The target is a protein from Photorhabdus luminescens subsp. laumondii TTO1, listed as "complete genome segment 13/17".

Target sequence: MHISLPHWICEEDMQLFATRLKEAREARKMTQARLAELLNVDRRVYNRWERGASVPQLDAVVRIAQVLQSSLDSLVGLEPMTPPQIHNPRLQALVMQMDSLSDEDQQALIVLMDSLLKRSKMTQLLTS

Starting antibody Fv, numbered sequentially along each chain: VH: EVKLHQSGAELVNPGASVKISCKAPGYTFTYYTIEWVKQRPGHGLEWIGEIVPSDGDTNYNEKFKDKATFTADTSSNTAYMQLSSLTSDDSAVYYCAKQTNGYWGQGTTVTVSS VL: DIELTQSPSSMYASLGERVTITCKASQDEELDFNWFQQKPGKSPKTLIYHVDELKDGVPSRFSGSGSGQDYSLIISSLEFEDMGIYYCLQQGVTGGTFGGGTKLELK

Nothing here has been measured: every structure and every effect on binding is a computed prediction.

## Trial 1: Heavy 30 and light 32

We begin with heavy Thr30Ser + light Asp32Tyr, and it seems from the prediction that this variant binds less strongly than the starting design. Heavy Thr30 only grazes target Asn40, and light Asp32 has no lasting contact. The variant cannot be placed reliably on the target, and such sparse contacts don't explain why. The starting design remains the current lead.

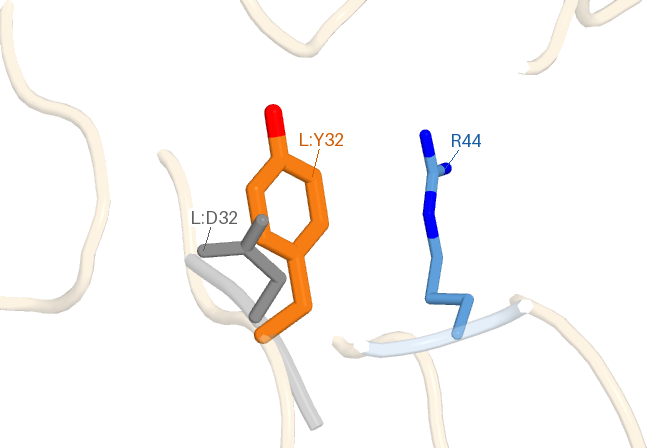
Light Asp32Tyr near target Arg44, with the old side chain gray, the new one orange and the target's residues blue. Dashes in these pictures mark polar contacts in a single prediction; only those that persist from model to model count as bonds in the text.

## Trial 2: Heavy 52 and light 50

With heavy Val52Trp + light His50Tyr, binding is expected to fall sharply relative to the current lead. Heavy Val52, in CDR-H2, rests against target Val45, a small hydrophobic match, while light His50 lies against target Arg43. Both replacements add bulk, and no dependable pose emerges. Crowding is plausible, though we can't say at which site.

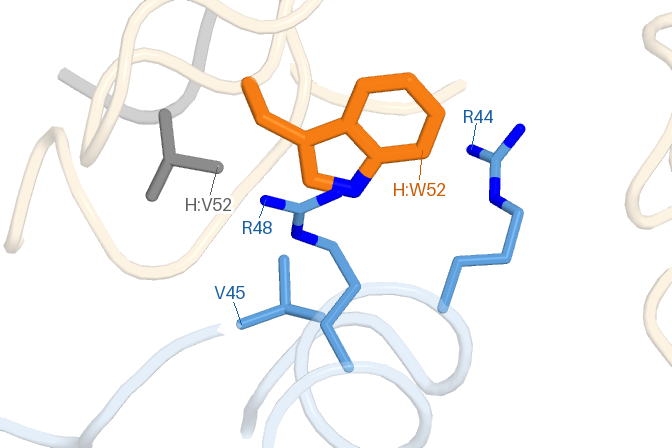
Heavy Val52Trp with target Arg44, Val45 and Arg48.

## Trial 3: Heavy 31

Next is heavy Tyr31Gly, which the prediction classes as affinity-reducing. This CDR-H1 tyrosine nestles against target Val41, Val45, Trp49 and Ala60 and hydrogen bonds to target Asp59, while its backbone pairs with that of target Asp42. Glycine keeps only the backbone, and the pose becomes uncertain. We can infer that the ring and its hydroxyl help anchor the antibody.

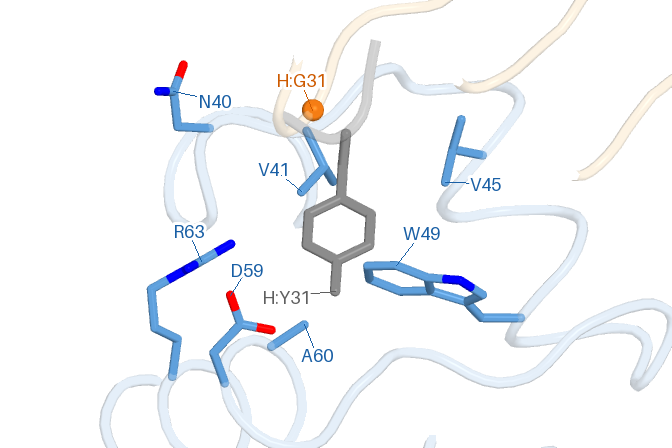
Heavy Tyr31Gly laid onto the earlier pose, with target Val41, Val45, Trp49, Asp59 and Ala60.

## Trial 4: Heavy 58 and 100

The heavy Thr58Val + heavy Thr100Val variant seems, as modelled, to bind about as strongly as the current lead. Heavy 58 stays clear of the target either way. In CDR-H3, heavy Thr100 hydrogen bonds to target Asp42; valine, similar in shape but without a hydroxyl, simply leans on it. That hydrogen bond appears dispensable, but with no gain we keep neither replacement.

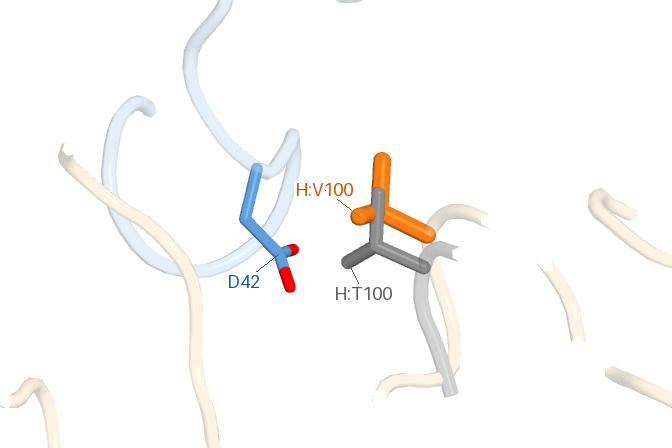
Heavy Thr100Val beside target Asp42.

## Trial 5: Heavy 33 and 35

Once we make heavy Thr33Arg + heavy Glu35Asn, binding is expected to drop steeply. Both original residues hold target Arg44, the threonine by a hydrogen bond and the glutamate by a salt bridge. The pair removes a negative charge and adds a positive one beside that arginine, and no convincing complex forms. Probably the site no longer welcomes a cation, although the replacements aren't tested separately.

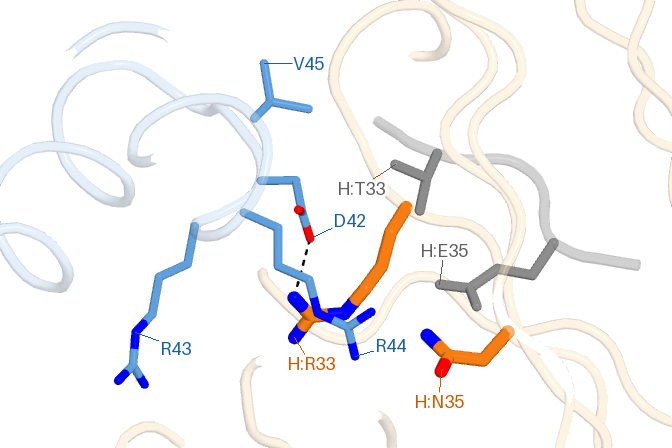
Heavy Thr33Arg + heavy Glu35Asn with target Asp42, Arg43, Arg44 and Val45.

## Trial 6: Light 93

For light Val93Asp, the predicted verdict is reduced affinity. This CDR-L3 valine sits against target Arg51. You might expect aspartate to suit an arginine, yet the variant has no trustworthy pose. Perhaps the nonpolar contact is worth more here than a charge that must shed water to pair up.

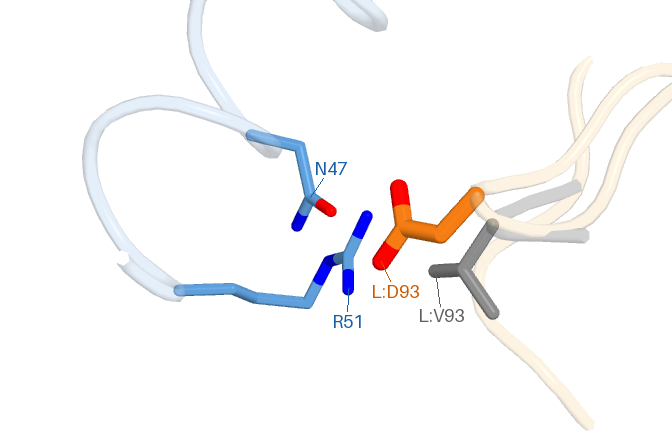
Light Val93Asp laid onto the earlier pose, with target Asn47 and Arg51.

## Trial 7: Heavy 55 and 100

Now take heavy Asp55Gly + heavy Thr100Glu. It seems from the prediction that this variant binds far more strongly than the current lead. Glutamate gives up the threonine's hydrogen bond to target Asp42 and lies against it despite their like charges, but it reaches target Arg43 to form a salt bridge. Heavy 55 goes from no stable contact to brushing target Gln57.

Elsewhere, heavy Tyr31 now presses on target Asp59 and heavy Tyr32 on target Val41 and Asp42, while heavy Asp57 loses its salt bridge to target Arg48. The new bridge is an attractive explanation, but the glycine may contribute too. We carry both replacements forward.

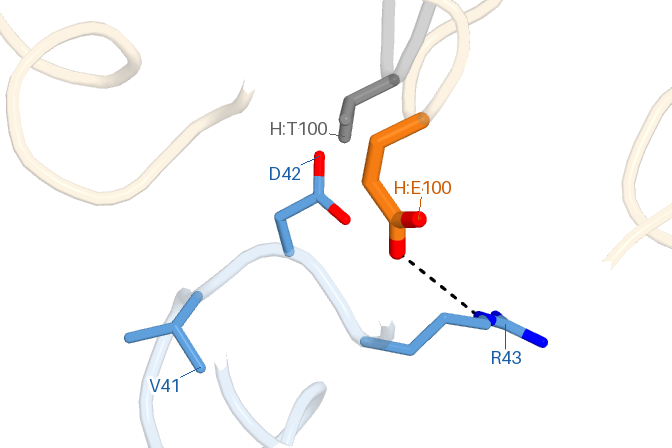
Heavy Thr100Glu with target Val41, Asp42 and Arg43.

## Trial 8: Heavy 100 and light 91

With heavy Glu100Phe + light Gln91Leu, binding is expected to decrease greatly relative to the current lead. Phenylalanine cannot keep the salt bridge to target Arg43, and leucine replaces a CDR-L3 glutamine that lies along target Arg44. The pose is unresolved. Losing the charge is a likely cause, but this pair alone cannot establish that.

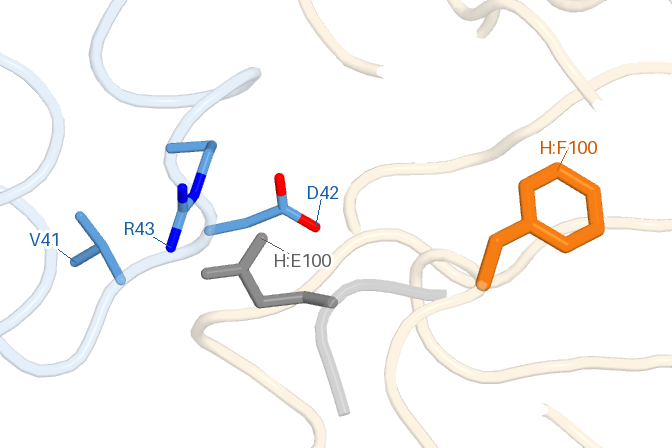
Heavy Glu100Phe laid onto the earlier pose, with target Val41, Asp42 and Arg43.

## Trial 9: Heavy 31

Heavy Tyr31Lys is predicted to be strongly affinity-reducing. In the current lead, the tyrosine contacts target Val41, Trp49, Asp59 and Ala60, with hydrogen bonds to target Gln57 and Asp59. Lysine could in principle pair with the aspartate, but no reliable placement is found. A flexible, charged chain is presumably a poor substitute for a flat ring on this partly hydrophobic patch.

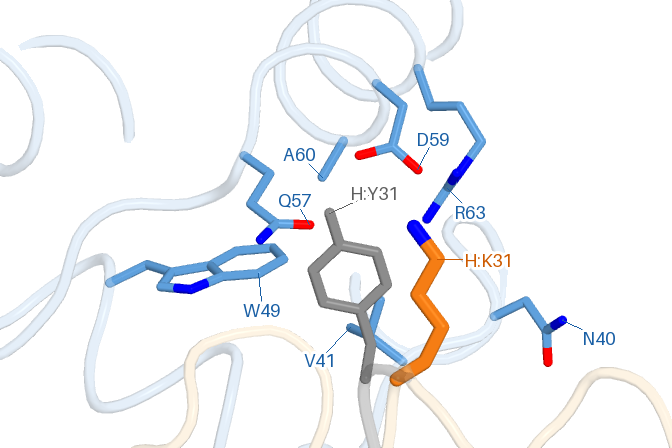
Heavy Tyr31Lys laid onto the earlier pose, with target Val41, Trp49, Gln57, Asp59 and Ala60.

## Trial 10: Light 33 and 91

The light Phe33Leu + light Gln91Leu variant appears, in the prediction, to bind about as well as the current lead. Light 33 makes no regular target contact before or after, and leucine at light 91 rests on target Arg44 as glutamine does. Light Glu53 gains a salt bridge to target Arg43. Against that, heavy Glu50 loses one to target Arg48, heavy Tyr31 its hydrogen bond to target Gln57, and heavy Thr33 its contact with target Arg44. These shifts may cancel, and the current lead stands.

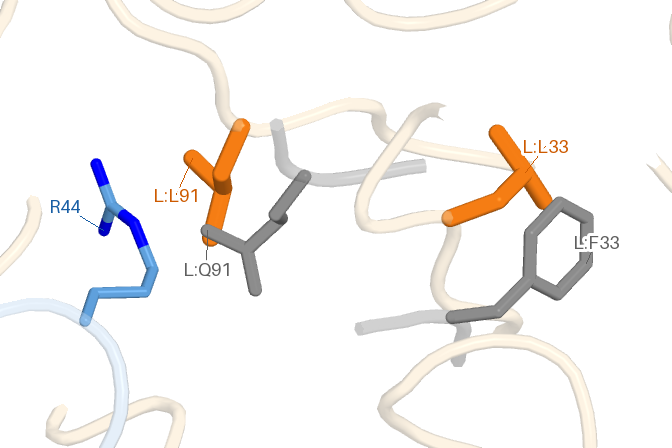
Light Phe33Leu + light Gln91Leu with target Arg44.

## Trial 11: Heavy 31 and 54

When we introduce heavy Tyr31Arg + heavy Ser54Leu, binding is expected to weaken severely. Heavy Ser54 only skims target Gln57, whereas the tyrosine has extensive contacts to lose, and the variant's position on the target is uncertain. Given the glycine and lysine results, we suspect the missing ring, without being able to clear the leucine.

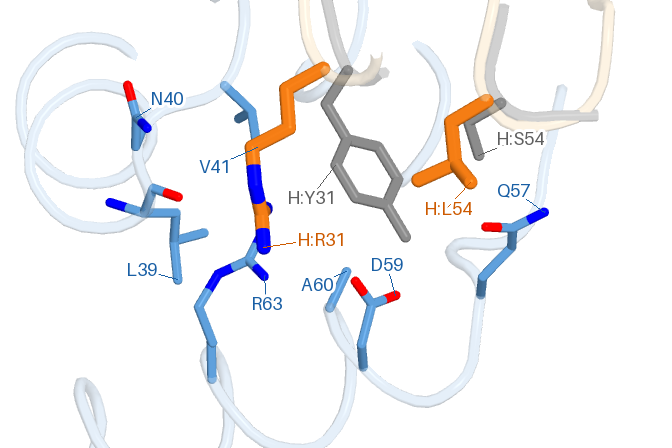
Heavy Tyr31Arg + heavy Ser54Leu laid onto the earlier pose, with target Val41, Gln57, Asp59 and Ala60.

## Trial 12: Heavy 100

The prediction classes heavy Glu100Asn as strongly affinity-reducing. Asparagine is shorter and neutral, so it removes the like-charge encounter with target Asp42 but also the salt bridge to target Arg43. No credible pose remains. Because this replacement comes alone, it is good evidence that glutamate's reach and charge outweigh the nearby repulsion.

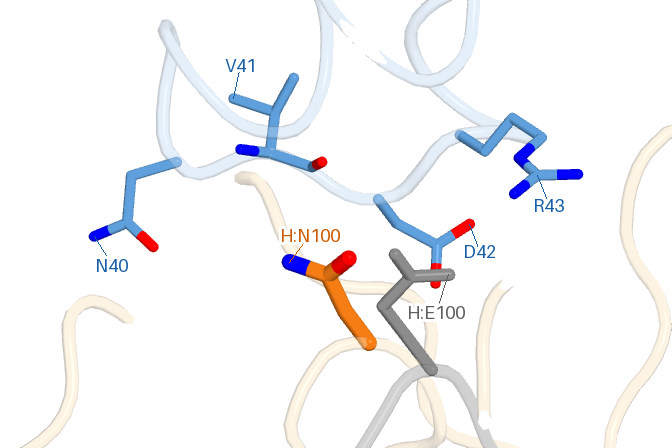
Heavy Glu100Asn with target Asn40, Val41, Asp42 and Arg43.

## Trial 13: Light 91

On its own, light Gln91Leu seems, as computed, to bind more strongly than the current lead. Both side chains lie against target Arg44, and leucine may better suit the arginine's hydrocarbon stem. The backbone of light Gly92 gains a hydrogen bond to that arginine, while heavy Thr33 stops resting on it.

We carry this replacement forward. Looking back, light Phe33Leu apparently masks its benefit in trial 10, and heavy Glu100Phe is the likely culprit in trial 8.

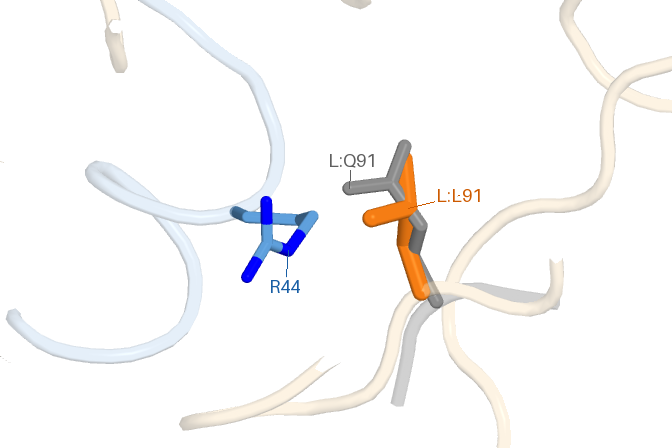
Light Gln91Leu beside target Arg44.

## Trial 14: Heavy 32 and light 93

With heavy Tyr32Ser + light Val93Asp, binding is expected to decrease. Heavy Tyr32 covers target Asn40, Val41 and Asp42 and hydrogen bonds to the asparagine; serine makes only glancing contact with target Asp42 and Val45. Light Val93 lies against target Arg48 and Arg51, with a backbone hydrogen bond to the former, and aspartate trades this for a salt bridge to Arg51.

Further bridges appear, from heavy Lys98 to target Asp42 and from light Glu53 to target Arg43. Even so, the added charge pairs don't seem to repay the lost packing.

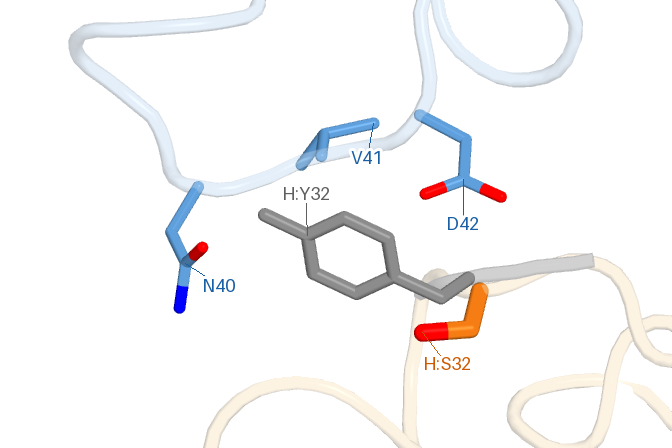
Heavy Tyr32Ser with target Asn40, Val41 and Asp42.

## Trial 15: Heavy 32 and 100

For heavy Tyr32Phe + heavy Glu100His, the predicted verdict is a large loss of affinity. Phenylalanine still meets target Asn40 and Asp42, but loses the hydrogen bond and the contact with target Val41. Histidine merely brushes those residues and offers no salt bridge to target Arg43. Heavy Tyr31 gains a hydrogen bond to the backbone of target Gln57, apparently too little to compensate. The result fits a need for glutamate, though the missing hydroxyl may also matter.

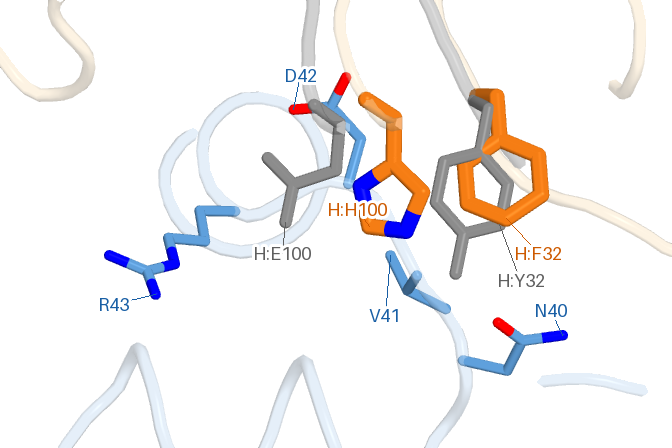
Heavy Tyr32Phe + heavy Glu100His with target Asn40, Val41, Asp42 and Arg43.

## Trial 16: Heavy 54 and 99

It seems from the prediction that heavy Ser54Met + heavy Gln99Ser binds more strongly than the current lead. In CDR-H2, the longer methionine settles against target Gln57, which serine hardly reaches. Heavy 99 goes from no persistent contact to lightly touching target Asp42 and Arg44.

Heavy Tyr31 now also lies against target Gln57 and hydrogen bonds to its backbone, and light Glu53 bridges to target Arg43, while heavy Tyr32 loses its hydrogen bond to target Asn40. A snugger fit around the target's glutamine may explain the gain, but we can't divide the credit. Both replacements go forward.

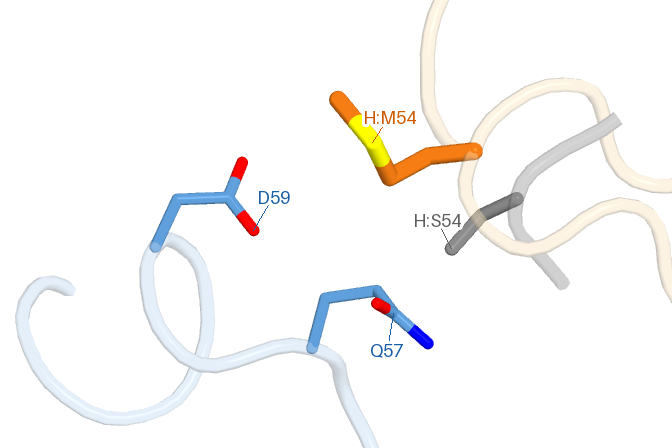
Heavy Ser54Met with target Gln57 and Asp59.

## Trial 17: Heavy 31 and 32

Once we make heavy Tyr31Met + heavy Tyr32Val, binding is expected to fall far below that of the current lead. Together these tyrosines cover target Asn40 through Asp42 and reach target Trp49, Gln57, Asp59 and Ala60. The replacements are hydrophobic but have neither rings nor hydroxyls, and the complex is no longer well defined. Hydrophobicity alone appears insufficient, so we keep the tyrosines.

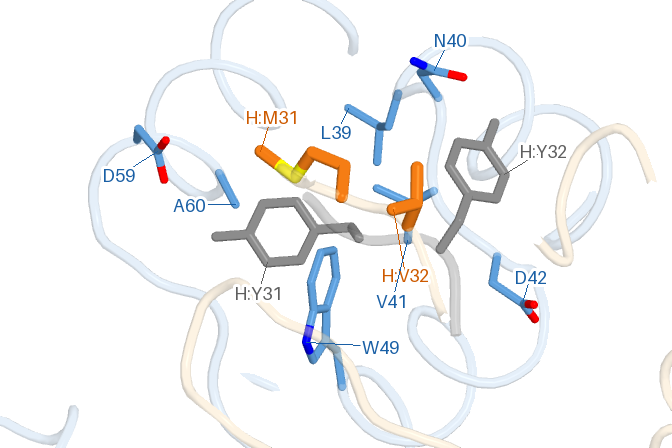
Heavy Tyr31Met + heavy Tyr32Val with target Asn40, Val41, Asp42, Trp49, Asp59 and Ala60.

## What this target wants

The best design overall comes from trial 16 and carries heavy Ser54Met + heavy Asp55Gly + heavy Gln99Ser + heavy Thr100Glu + light Gln91Leu. It is predicted to bind far more strongly than the start, with a confidently modelled interface.

Final sequence: VH: EVKLHQSGAELVNPGASVKISCKAPGYTFTYYTIEWVKQRPGHGLEWIGEIVPMGGDTNYNEKFKDKATFTADTSSNTAYMQLSSLTSDDSAVYYCAKSENGYWGQGTTVTVSS VL: DIELTQSPSSMYASLGERVTITCKASQDEELDFNWFQQKPGKSPKTLIYHVDELKDGVPSRFSGSGSGQDYSLIISSLEFEDMGIYYCLQLGVTGGTFGGGTKLELK

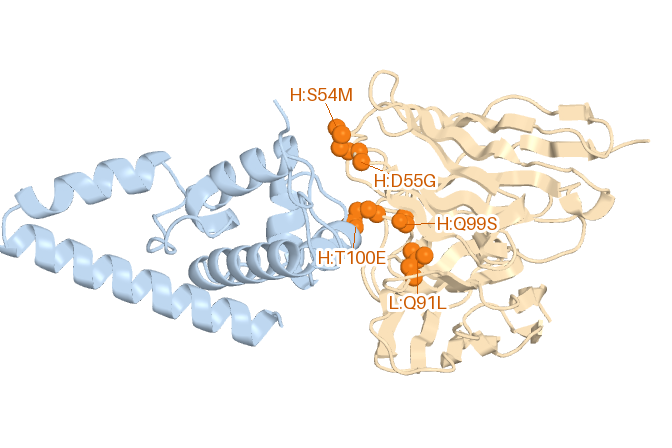
The whole final complex, with the target pale blue, the binder pale orange and side chains that differ from the start as orange spheres.

So what do the predictions favor? First, tyrosine at heavy 31, with a ring for target Val41, Trp49 and Ala60 and a hydroxyl for polar partners such as target Asp59. Beside it they favor another tyrosine at heavy 32, over target Asn40 through Asp42.

Second, they favor well-placed acids for the target's arginines. Heavy Glu100 and light Glu53 pair with target Arg43, supported by light His50. Heavy Glu35 and Glu50 pair with target Arg44.

Third, they favor nonpolar side chains that fit, most clearly light Leu91 on target Arg44. Heavy Val52 on target Val45 and heavy Met54 on target Gln57 follow the same pattern, though those positions are only tested in pairs.

The predictions argue against removing either tyrosine or giving up glutamate at heavy 100 and, less conclusively, against extra bulk at heavy 52 and light 50 or a more positive site around target Arg44. They also disfavor aspartate at light 93: a nearby arginine is not reason enough to trade a packed side chain for an acid.